Nanobody variants against Plasmodium ClpS

The target is the adaptor protein ClpS core domain-containing protein from Plasmodium.

Target sequence: MKNFNRNVIKDIKKENKREYADEEKLKREKEAYAWKVILYNDDIHNFTYVTDVIVKVIGYISKAKAHTITVEAHSTGQALILSTWKSKAEMYCEELQKNGLTVSIIHESQLKGGKDNIEP

Starting nanobody, numbered sequentially along the chain: QVQLQESGGGLVQAGGSLRLSCAASGNKYSINRMGWYRQAPGKEREFVAGIQGNGRTYYADSVKGRFTISRDNAKNTVYLQMNSLKPEDTAVYYCAVILGGFITRVSDAAYWGQGTQVTVSS

All structures and binding effects described here are computed, not measured.

The first variant makes the edit D108N in CDR3, where the binder's Asp108 has no steady contact with the target. It is predicted to boost binding greatly and becomes the incumbent, the design against which later variants are compared. Asn108 makes no steady contact either. Elsewhere, binder Tyr58 gains a hydrogen bond to target Asp43, and the backbone of binder Gly101 loses one to target Gln78. Removing the charge may act indirectly through the loop, but the contacts do not explain so large a gain.

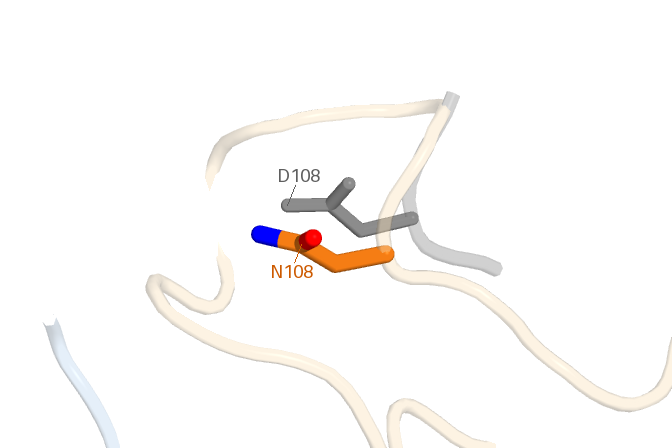
D108N, with the old side chain in gray and the new in orange; target residues, blue in these close-ups, are too distant to be drawn here. In every panel, a dashed line is a polar contact in that particular model; only those that persist from model to model count as bonds in the text.

R33E in CDR1 comes paired with G101Y in CDR3. Binder Arg33 rests against target Tyr40 and Thr102, while Gly101 only grazes target Tyr40, Thr76, Gly77 and Gln78. The pair ranks far lower, and no reliable binding pose emerges. Reversing a charge near the target's Asp42 and Asp43 could be responsible, as could putting a large ring in place of glycine.

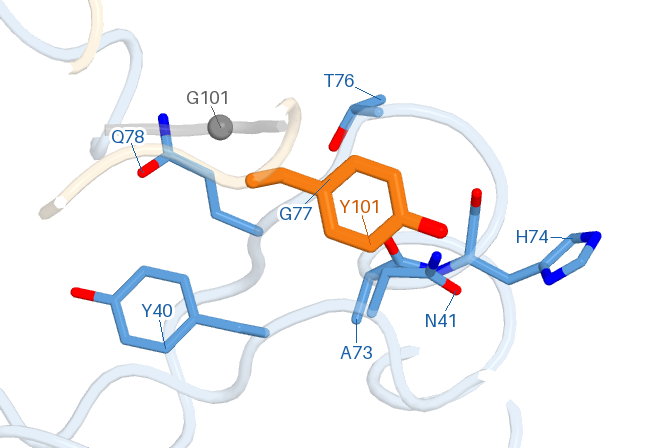
G101Y, laid onto the earlier design's pose, near target Tyr40, Thr76, Gly77 and Gln78.

R33V changes only Arg33, the binder's contact with target Tyr40 and Thr102. This is computed to be strongly unfavorable, again without a dependable pose. Short, branched valine probably cannot cover the surface that arginine's long side chain reaches. Losing Arg33 is thus costly even with Gly101 intact.

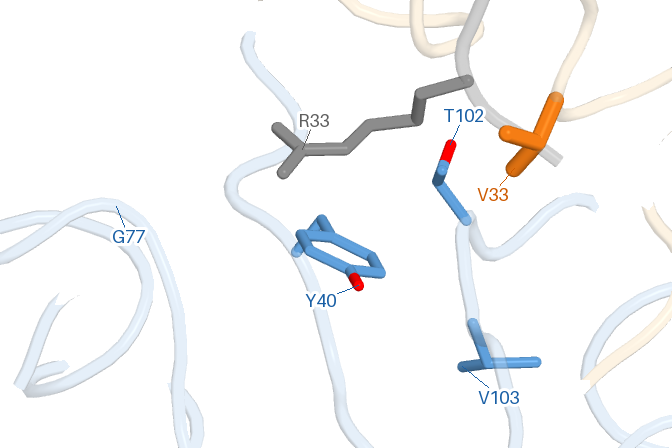
R33V beside target Tyr40, Gly77, Thr102 and Val103.

In CDR2, N54Y replaces an asparagine that hydrogen-bonds to target Asp42 and Thr102. The variant ranks lower. Tyr54 lies against target Gln97 and Lys98 instead, and the binder shifts, losing the bond from its Tyr58 to target Asp43 and the packing of its Phe102 on target Thr76. The ring seems to find a new surface at the expense of a better polar fit.

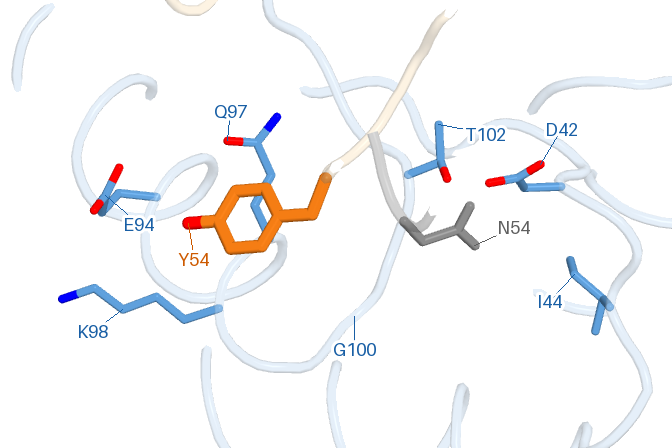
N54Y among target Asp42, Gln97, Lys98 and Thr102.

Nearby, Q52H alters a binder glutamine that both packs against and hydrogen-bonds to target Thr102. Predicted binding diminishes sharply. His52 turns to target Gly100, touching it and bonding to its backbone. In the shifted pose, binder Asn54 also meets that glycine, and binder Tyr58 lets go of target Asp43. The rigid ring apparently cannot reproduce the amide's hold on Thr102.

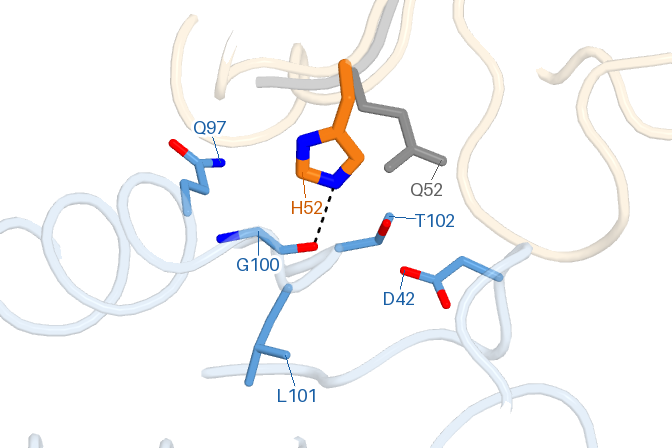
Q52H, with the old binder laid onto the new pose, near target Gly100, Leu101 and Thr102.

L99K edits CDR3, where Leu99 packs against target Ile106 and bonds through its backbone to target Tyr40. The change is computed to be unfavorable. Lys99 still touches Ile106 and reaches the backbone of target Gln110, but the bond to Tyr40 is gone. A branched, nonpolar side chain probably seats this stretch of loop better than a flexible, charged one.

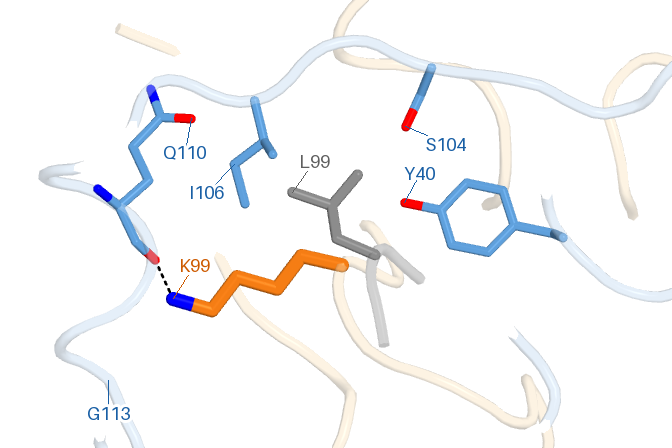
L99K near target Tyr40, Ile106 and Gln110.

N27Q lengthens a CDR1 residue that only brushes target Trp35, Lys86, Glu90 and Ile105. It ranks much lower, and the model cannot place the binder with confidence. Such light contacts do not account for the loss, though asparagine may help set the shape of the loop.

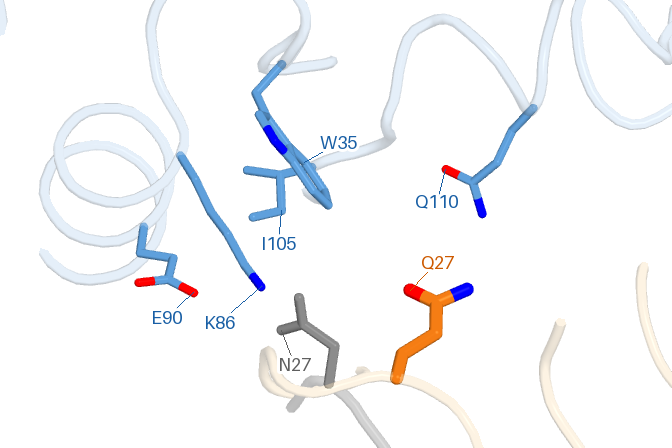
N27Q near target Trp35, Lys86, Glu90 and Ile105.

With Y58R, the edit falls on the CDR2 tyrosine that hydrogen-bonds to target Asp43. The ranking is essentially unchanged, so the incumbent stays. Arg58 finds no steady partner. Binder Arg56 gains a salt bridge to target Asp42 and the Gly101 backbone regains target Gln78, while binder Asn54 loses its bond to target Thr102. These gains and losses may roughly cancel.

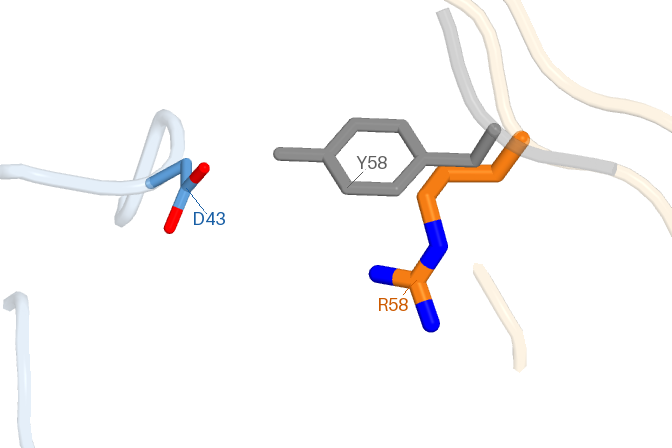
Y58R beside target Asp43.

Q52H returns, now with N54S. In the incumbent, binder Gln52 and Asn54 both bond to target Thr102, and Asn54 also to Asp42. The combination is predicted to diminish binding, though less severely than Q52H alone. His52 bonds to the backbone of target Gly100 and Leu101, while Ser54 hardly reaches the target.

The pose shifts as well. Binder Asn32 gains packing on target Gln97 and Thr102, and Arg33 trades target Tyr40 for a salt bridge with Asp43. Binder Tyr29 and Ser30 lose their bonds to the backbone of target Ile105. Serine may leave more room for histidine, but the new arrangement seems to loosen CDR1's hold on that strand.

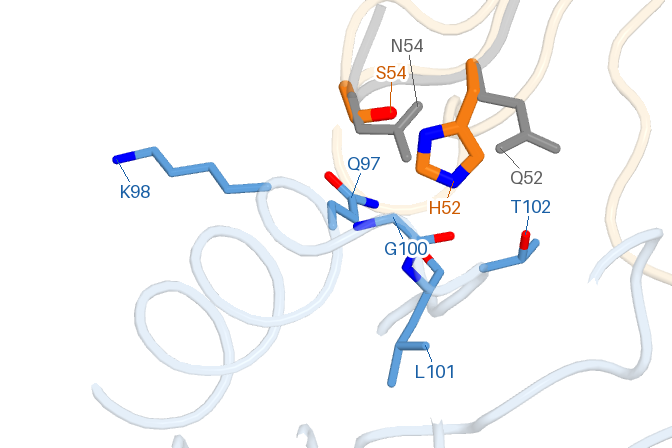
Q52H and N54S, with the old binder laid onto the new pose, near target Gln97, Gly100, Leu101 and Thr102.

Y29L and R33F both change CDR1. Tyr29 lies against target Glu90, Cys93, Glu94 and Ile105 and pairs backbone to backbone with Ile105, while Arg33 covers target Tyr40 and Thr102. Together the edits are computed to be highly unfavorable, leaving no trustworthy pose. Both remove polar groups and alter the packing shape, and their separate costs are unknown.

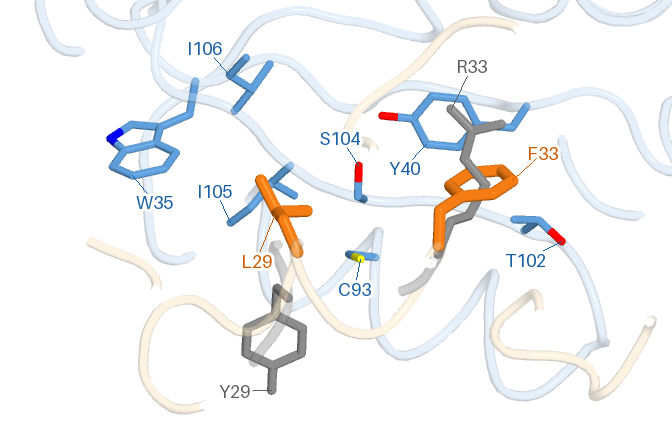
Y29L and R33F, laid onto the earlier design's pose, near target Tyr40, Cys93, Thr102 and Ile105.

S107E changes a CDR3 serine with no steady target contact. The variant ranks higher and becomes the incumbent, retaining D108N. Glu107 also stays clear of the target, but the backbones of binder Leu99 and Gly101 gain hydrogen bonds to target Gln78, suggesting a better-positioned loop. This edit adds a negative charge right beside the one D108N removed, so net charge alone is unlikely to explain both results.

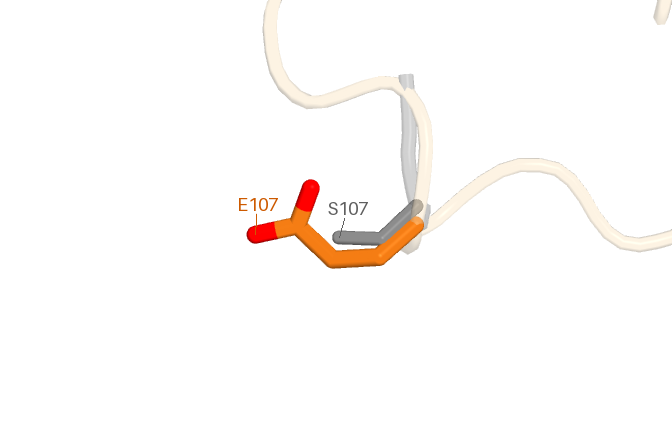
S107E, with no target residue close enough to be drawn.

In this incumbent, binder Asn27 hydrogen-bonds to target Glu90, and N27K replaces it. The edit is predicted to diminish binding greatly, with no convincing pose. Lysine might seem a natural partner for glutamate, but it fares as glutamine did. Both are longer than asparagine, which suggests that geometry matters more here than charge.

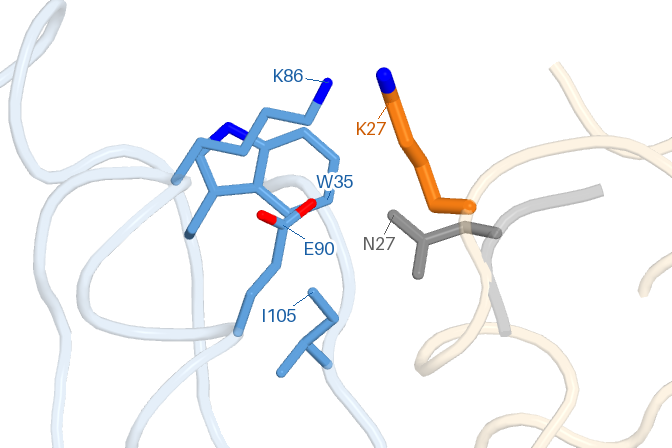
N27K near target Trp35, Lys86, Glu90 and Ile105.

S30D in CDR1 is combined with I98L in CDR3. Ser30 bonds to the backbone of target Ile105, and Ile98 has only a glancing contact with target Tyr40. This variant ranks far lower and cannot be reliably placed. Aspartate may be ill suited to the nonpolar surface of target Trp35 and Ile105, or leucine may disturb the base of CDR3; the pairing cannot separate these possibilities.

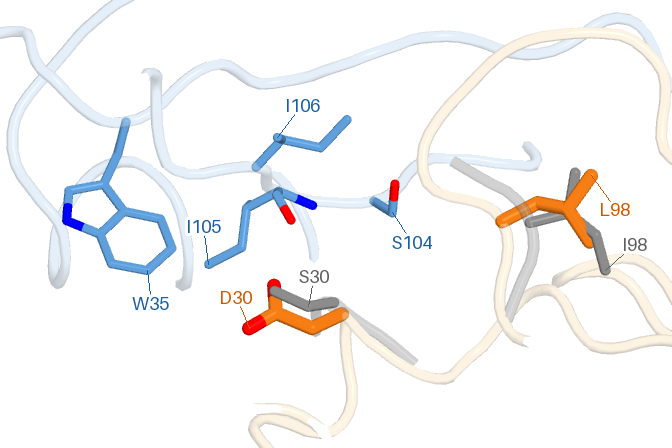
S30D and I98L, laid onto the earlier design's pose, near target Trp35, Ser104, Ile105 and Ile106.

R56W swaps a CDR2 arginine that makes only faint contact with target Ile44. The computed effect is strongly unfavorable, and the pose becomes uncertain. The faint contact explains little. Tryptophan may be too bulky, or a positive charge near target Asp42 and Asp43 may help even without a steady salt bridge.

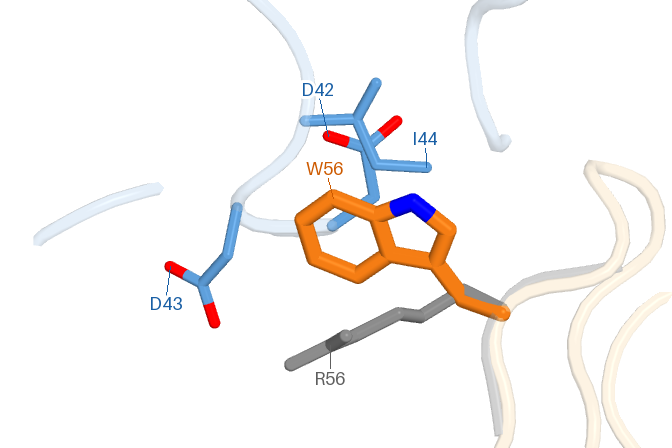
R56W, laid onto the earlier design's pose, beside target Asp42, Asp43 and Ile44.

G101N adds a side chain where the binder's glycine backbone bonds to target Gln78. It ranks lower. Asn101 packs against target Gly77 and Gln78 and bonds to the backbone of Thr76, but the bond to Gln78 disappears. Binder Asn27 also loses target Glu90, and binder Phe102 loses target Asn41. Glycine probably permits a close backbone approach that a side chain disrupts.

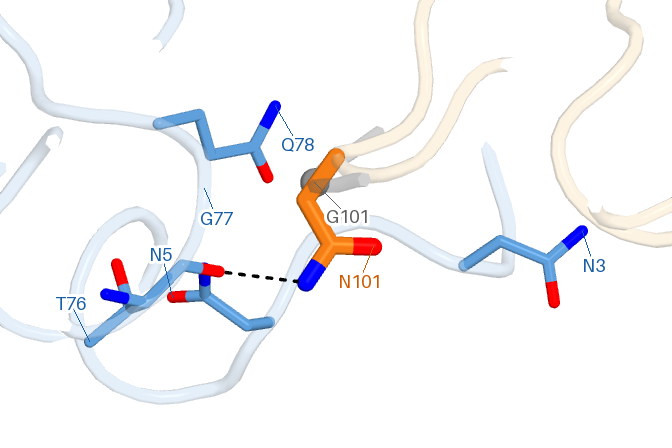
G101N near target Thr76, Gly77 and Gln78.

S30I and Q52N arrive together. Binder Ser30 bonds to the backbone of target Ile105, and Gln52 bonds to and packs against target Thr102. The pair is predicted to boost binding, and both edits enter the incumbent. Ile30 gives up the hydrogen bond and packs against target Trp35 and Ile105. Asn52 keeps Thr102, bonds to target Asp42 and Asp43, and packs on Asp42.

Around them, binder Arg33 gains a salt bridge and Tyr58 a hydrogen bond to target Asp42, and binder Asn54 bonds to the backbone of target Gly100. Binder Asn32 and Phe102 lose packing on target Val103 and Asn41, respectively. Isoleucine plausibly suits the nonpolar patch, and the shorter amide may let CDR2 settle against the acidic loop, but neither edit can be credited alone.

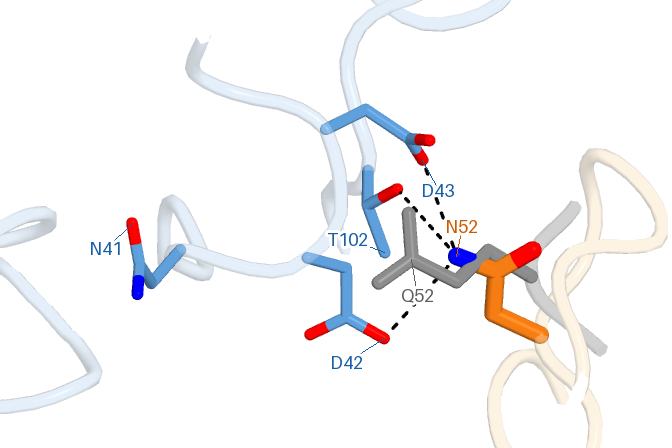
Q52N among target Asn41, Asp42, Asp43 and Thr102.

Y29T replaces the binder tyrosine that lies across target Glu90, Cys93, Glu94 and Ile105, hydrogen-bonding to Glu94 and pairing backbones with Ile105. The variant ranks far lower, with no credible pose. Threonine retains a hydroxyl but probably lacks the reach and broad face needed to span helix and strand, consistent with the earlier loss when leucine stood here alongside R33F.

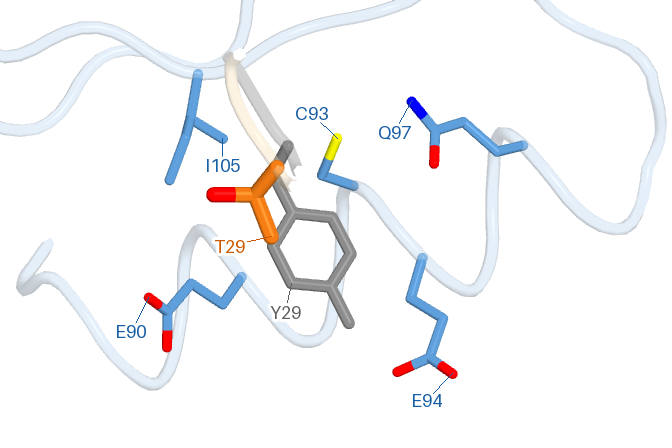
Y29T near target Glu90, Cys93, Glu94 and Ile105.

The best design overall carries S30I, Q52N, S107E and D108N. It ranks far higher than the start, and its interface is predicted with confidence.

Final sequence: QVQLQESGGGLVQAGGSLRLSCAASGNKYIINRMGWYRQAPGKEREFVAGINGNGRTYYADSVKGRFTISRDNAKNTVYLQMNSLKPEDTAVYYCAVILGGFITRVENAAYWGQGTQVTVSS

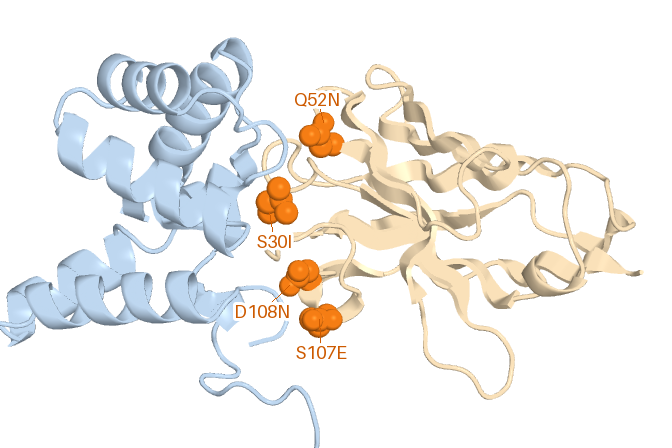
The final complex, with the target in pale blue, the binder in pale orange and side chains that differ from the start as orange spheres.

The predictions favor a CDR1 that fits the target's Glu90 to Glu94 helix and neighboring strands: a short amide at binder position 27, tyrosine at 29, and arginine at 33 reaching target Tyr40, Thr102 and Asp42. Nonpolar Ile30 appears to suit target Trp35 and Ile105, although its gain is shared with Asn52.

In CDR2, they favor small amides at 52 and 54 facing target Asp42, Asp43 and Thr102, with arginine kept at 56. Position 58 accepts tyrosine or arginine. In CDR3, they favor leucine at 99 against target Ile106, glycine at 101 near target Gln78, and Glu107 and Asn108, which seem to act indirectly.

The changes to avoid, by these predictions, are rings at 52, 54 or 56, longer side chains at 27, smaller ones at 29 or 33, lysine at 99 and added bulk at 101.